Mutations in a minibinder against a phage DNA ligase adenylation domain

The target is the adenylation domain of a DNA ligase from an unclassified Caudoviricetes phage: MIRFPRRWNAITCINYLQRKIILNSIAYYKYDKSFVSDSYFDEMSHQLVQMQKDFTGNIEADTEYGYMMYDFDGSTGFDLPDRLFPHDKEYLTQMTEYYIRRHEKPKPVKKTTKTGRRKLF

The starting design is a 69-residue minibinder: DEEIERLIRELEKEIKEIAKKYPDEEKRRKKLVKLVAKAFAASGDPIIPFLFSVKEAADMILEYIRENQ

A model of the two together, with the target as the first chain:
């Protein structure tokens, strides 16, 4: 289980998991990139489902992406990018692309044998 | 979470100094909020501020201090 700071309320925890799950879903299904293991993604997904189930308020109204994640069952993120409002999809896709580029920069200790334009910052 | 772990590594010296100087958690939090705000402003990386507000990140660091007492 992912542990949160004691000072985070339920909405903060739910918003965080929603953001992480959507970002990783865009990376995986649109860009074929994985930044977490499949088991860690499943752990985040199941934890979000449980936290949304236990939430006493209105997930759809009270959380950042509840409008499209209120019925998320934790099985797959395959359709999540398509459920976003156009503005949110654009923003989250842009952030995902930025995150991918940051993780693709060559590491100083790697002696790349296939140097070239594909290994850029 | 890799992003917060990286932030903690970058600020490790300052975090340790705050933890040593301010045993009171409310004072620690205030100092960590200022530290994180300065770090976010100096960065240029949009990913960390996208993932965490300054206060959210400060609370994660506060939890890190608590766990490593």

The target site has a hydrophobic patch formed by Leu23, Tyr91, Leu92, Met95, Tyr98 and Tyr99, bordered by Arg19 and Arg102. Binder helix 3 lies on this patch, while helix 4 meets a target loop carrying Arg3, Pro5, Arg6, Arg7 and Trp8. All structures and binding effects here are computed, not measured. Each variant is built on, and compared with, the best design so far, called the incumbent.

1. L51R changes binder Leu51, whose backbone hydrogen bond links helix 3 to target Arg19, and R66E changes an arginine lying against target Arg6 and near Arg7. The pair is predicted to be strongly unfavorable for binding. No reliable bound arrangement emerges. Placing a positive charge beside target Arg19 is a plausible cause, though neither mutation is tested alone.

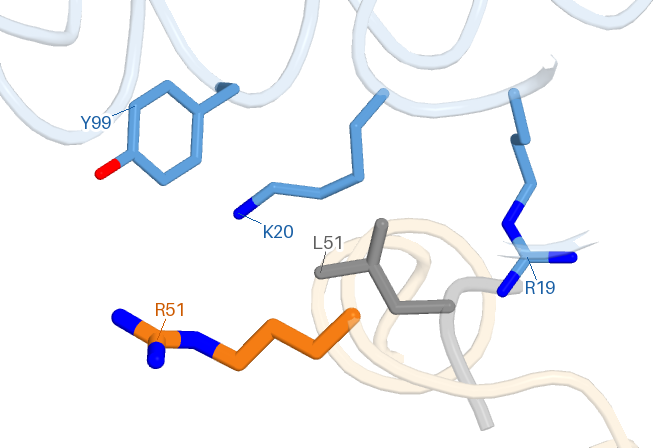
L51R is shown with the old side chain in gray, the new one in orange, and target Arg19, Lys20 and Tyr99 in blue. The close-ups each come from a single predicted structure, whose polar contacts are dashed; the text follows the consensus of the predictions, so the two can differ.

2. P46N replaces a proline resting on target Met95 and Tyr98. E56M replaces a glutamate that contacts target Trp8 and Thr12 and pairs with Arg19. In this model, they appear to leave the binder much worse at binding. Its placement becomes uncertain, perhaps through loss of nonpolar packing, the salt bridge, or both.

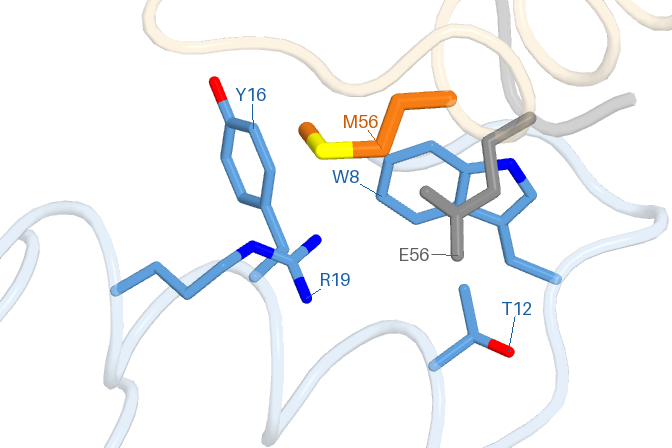
E56M is overlaid on the incumbent's pose beside target Trp8, Thr12, Tyr16 and Arg19.

3. P46W alters the same proline, and D59Q alters a helix 4 aspartate lying against target Arg7. The predicted verdict is probably a far worse binder. The complex is poorly defined. Tryptophan may be too bulky here, and glutamine removes a negative charge beside an arginine.

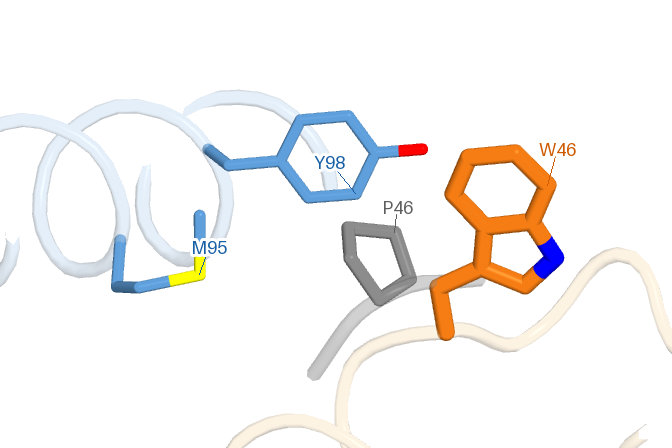
P46W is overlaid on the incumbent's pose beside target Met95 and Tyr98.

4. I47L changes a helix 3 isoleucine that touches target Tyr98 and Tyr99. It is predicted to be about neutral for binding and is not kept. Leucine contacts target Tyr99 and Arg102, so a side chain of equal size seems simply to trade one neighbor for another.

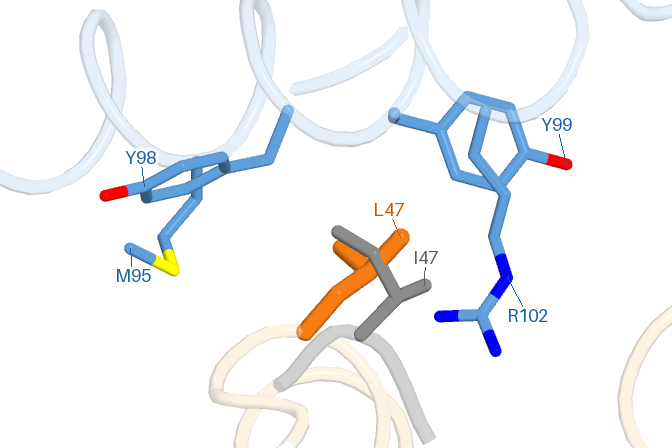
I47L is shown with target Met95, Tyr98, Tyr99 and Arg102.

5. F40Y adds a hydroxyl to binder Phe40, a helix 2 residue with no lasting target contact. In this model, it appears to improve binding, and the variant becomes the incumbent. Tyr40 makes no lasting contact either, so the contacts do not explain the gain.

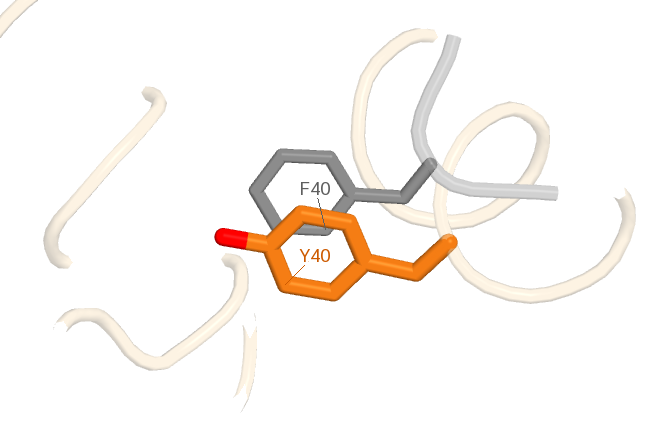
F40Y is shown with no target residue near enough to draw.

6. D1L replaces an aspartate bonded to target Tyr16 and Lys20, E2R a glutamate grazing target His103, and D59S the aspartate beside target Arg7. The computed result is probably a much weaker binder, with no settled position on the target. All three mutations remove acids, which may weaken attraction to this basic site.

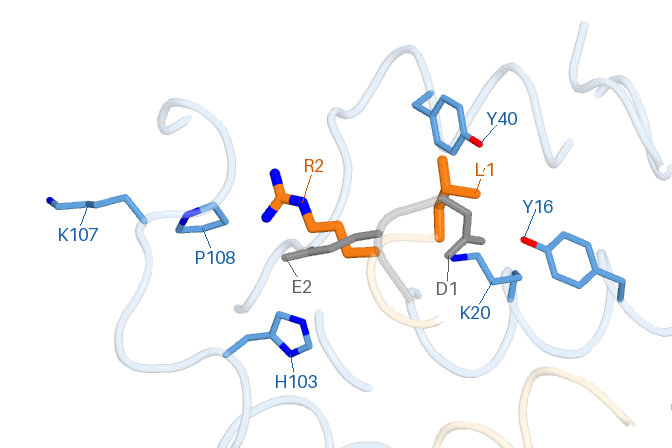
D1L and E2R are overlaid on the incumbent's pose near target Tyr16, Lys20, Tyr40 and His103.

7. R6Y changes binder Arg6, near target Arg102. I47P changes the isoleucine now touching target Met95, Tyr98, Tyr99 and Arg102, and M60K changes a methionine on target Pro5 and Trp8. The set is predicted to be highly unfavorable and yields no dependable complex. Proline may distort helix 3, while lysine puts charge into a nonpolar contact.

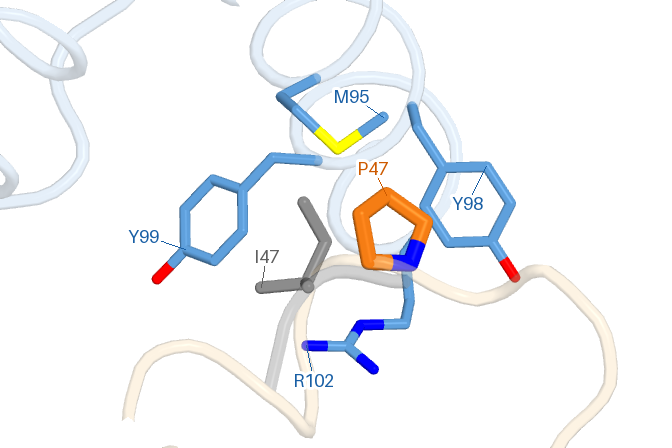
I47P is overlaid on the incumbent's pose beside target Met95, Tyr98, Tyr99 and Arg102.

8. K27E reverses a helix 2 charge that has no steady target partner, and I47F replaces that same isoleucine on the hydrophobic patch. The modelled binder appears better at binding, and both mutations are carried forward. Phe47 keeps target Tyr98, Tyr99 and Arg102 and exchanges Met95 for Leu23. Binder Ile48 gains target Arg102 and binder Leu51 gains target Tyr16, while a few contacts lapse, including binder Phe52 with target Trp8. The larger ring plausibly fills the patch better, but the added negative charge may also help.

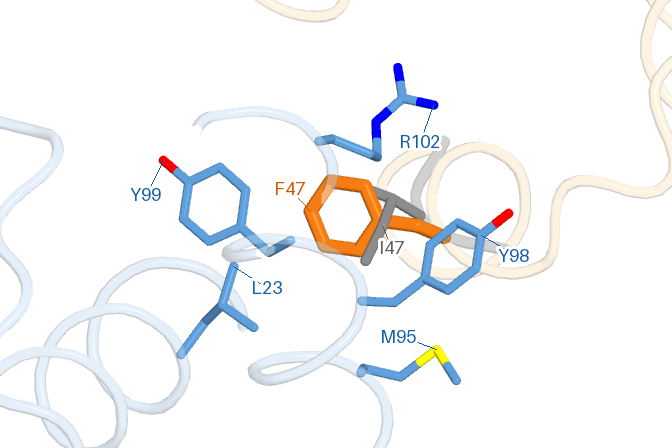
I47F is shown with target Leu23, Met95, Tyr98, Tyr99 and Arg102.

9. D59F replaces binder Asp59, which now lies against target Arg7 and Trp8. The prediction points to a far worse binder, with no trustworthy placement. This isolated change suggests that a small acid suits the arginine-rich loop much better than a bulky ring.

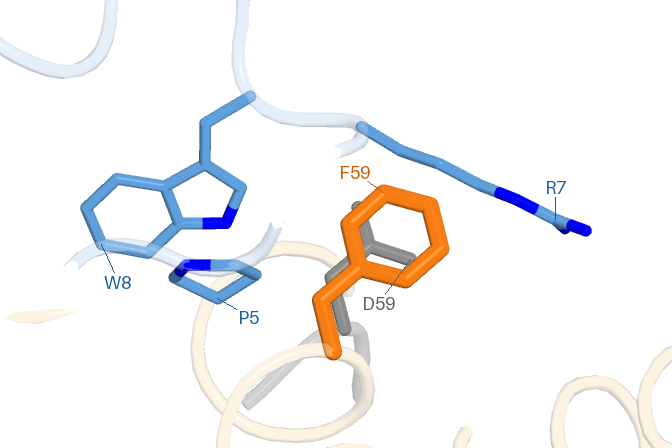
D59F is shown with target Pro5, Arg7 and Trp8.

10. E2S changes the glutamate brushing target His103, and F47K changes the ring seated among target Leu23, Tyr98, Tyr99 and Arg102. Together they are computed to be very unfavorable for binding. The interface is unresolved. A lysine on the hydrophobic patch, next to an arginine, is the likelier cause.

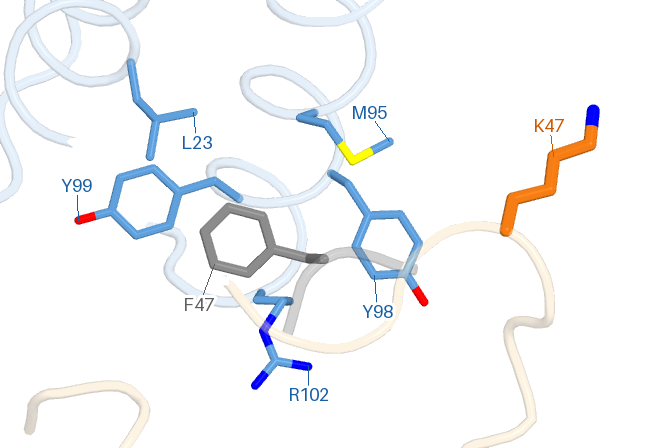
F47K is overlaid on the incumbent's pose beside target Leu23, Met95, Tyr98, Tyr99 and Arg102.

11. E5V changes a glutamate with no steady target contact, R6P removes the binder arginine near target Arg102, and E56D shortens the acid touching target Trp8, Thr12 and Arg19. In this model, they appear to strengthen binding, and all three join the incumbent. Asp56 keeps its packing and backbone hydrogen bond with target Trp8 but loses Thr12 and the Arg19 salt bridge. Pro6 only grazes target Arg102. Binder Glu3 shifts its salt bridge from target Arg102 to Lys20, and binder Phe52 regains target Trp8. Relief of arginine repulsion may contribute, but no mutation is isolated.

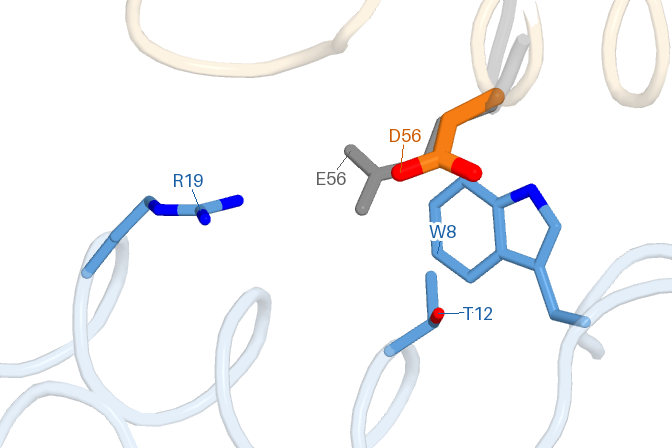
E56D is shown with target Trp8, Thr12 and Arg19.

12. L51P replaces a leucine that now rests on target Tyr16 and Arg19, with a backbone hydrogen bond to the latter. The expected result is a far poorer binder. No clear bound position remains, possibly because proline both removes packing and disturbs the backbone that makes this bond.

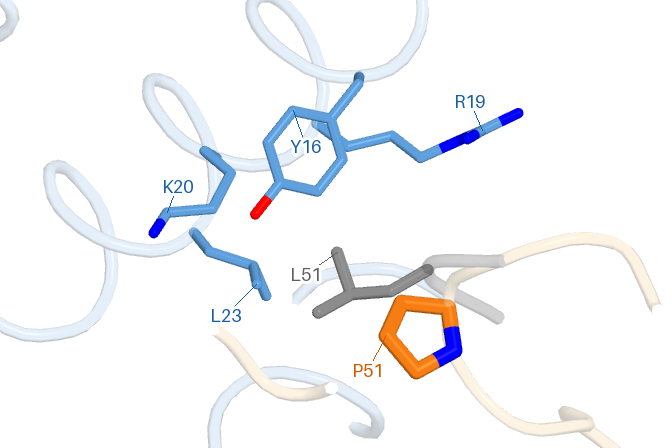
L51P is overlaid on the incumbent's pose beside target Tyr16, Arg19, Lys20 and Leu23.

13. D1S changes an aspartate now hydrogen-bonded to target Tyr40. F50Y changes a ring surrounded by target Arg19, Leu23, Tyr91, Leu92 and Met95, and E67R reverses the charge paired with target Arg3. The combination is predicted to be strongly unfavorable, leaving the complex uncertain. A buried hydroxyl or repulsion from target Arg3 could be responsible.

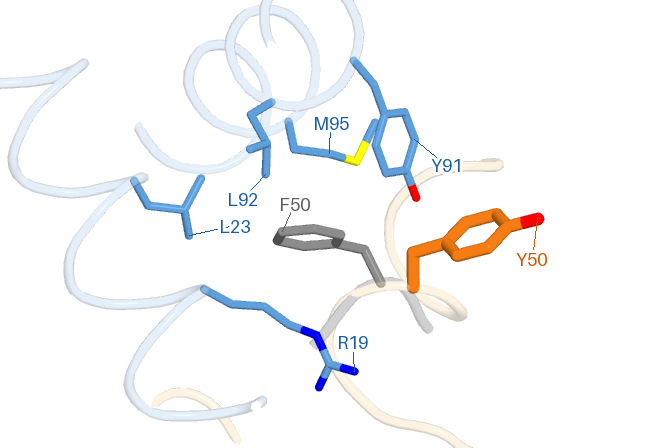
F50Y is overlaid on the incumbent's pose among target Arg19, Leu23, Tyr91, Leu92 and Met95.

14. D45T replaces the loop aspartate just before helix 3, which forms a salt bridge with target Arg102. In this model, it appears to leave the binder much worse at binding. The binder cannot be placed reliably. Threonine cannot supply the charge, and the aspartate may also stabilize the start of the helix.

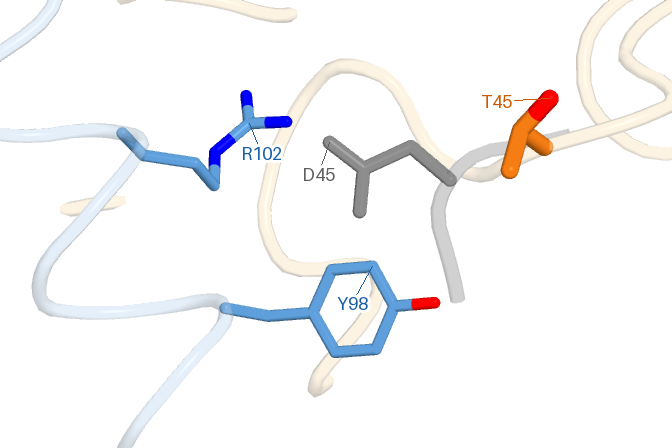
D45T is overlaid on the incumbent's pose beside target Tyr98 and Arg102.

15. E3M replaces the helix 1 glutamate paired with target Lys20. By computation it is probably a neutral change, and the incumbent stays. Met3 lies against target Lys20 and Tyr99, while binder Leu51 loses its packing with target Arg19. New nonpolar contact may offset the missing salt bridge.

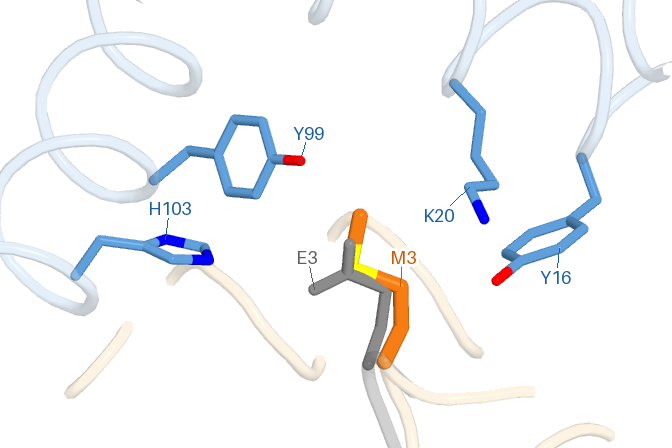
E3M is shown with target Tyr16, Lys20, Tyr99 and His103.

16. F50G removes the ring held among target Arg19, Leu23, Tyr91, Leu92 and Met95. It is predicted to be severely unfavorable for binding, and no convincing complex forms. Glycine probably leaves the pocket empty and may loosen helix 3.

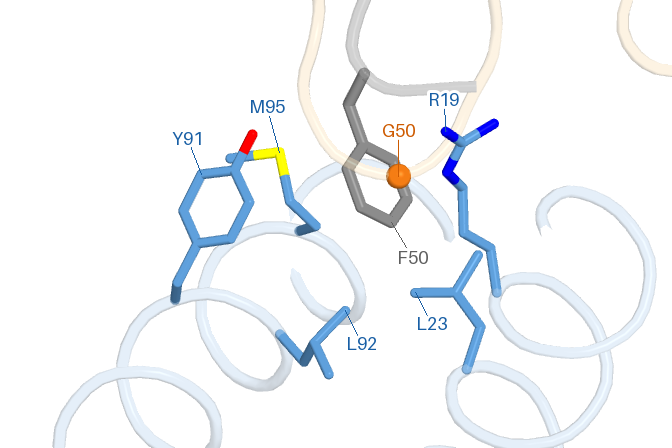
F50G is overlaid on the incumbent's pose among target Arg19, Leu23, Tyr91, Leu92 and Met95.

The best design is variant 11, carrying E5V, R6P, K27E, F40Y, I47F and E56D: DEEIVPLIRELEKEIKEIAKKYPDEEERRKKLVKLVAKAYAASGDPFIPFLFSVKDAADMILEYIRENQ

Its interface is modelled with confidence, and it is predicted to bind far better than the starting design.

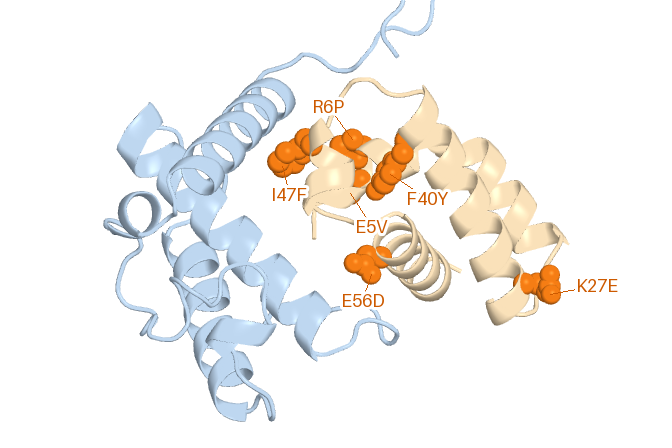
The final complex is shown with the target in pale blue, the binder in pale orange, and side chains that differ from the start as orange spheres.

The predictions favor a hydrophobic helix 3 on the target's hydrophobic patch. Binder Phe50 fills a pocket, with Pro46 and Leu51 packing nearby. Position 47 accepts isoleucine or leucine, and the best design has phenylalanine, although that gain comes jointly with K27E. Binder Phe52 and Met60 supply nonpolar contact with target Trp8.

Around this core, the predictions favor acids facing the target's arginines. Single mutations support binder Asp45 at target Arg102 and binder Asp59 at target Arg7. Binder Glu63 and Glu67 add salt bridges, and Asp56 holds a backbone hydrogen bond with target Trp8. Binder position 3 is more tolerant, taking glutamate or methionine. The changes to avoid, several seen only in combination, are positive charge or proline at 47 and 51, replacement of Pro46 or Phe50, and removal of the acids at 45 and 59.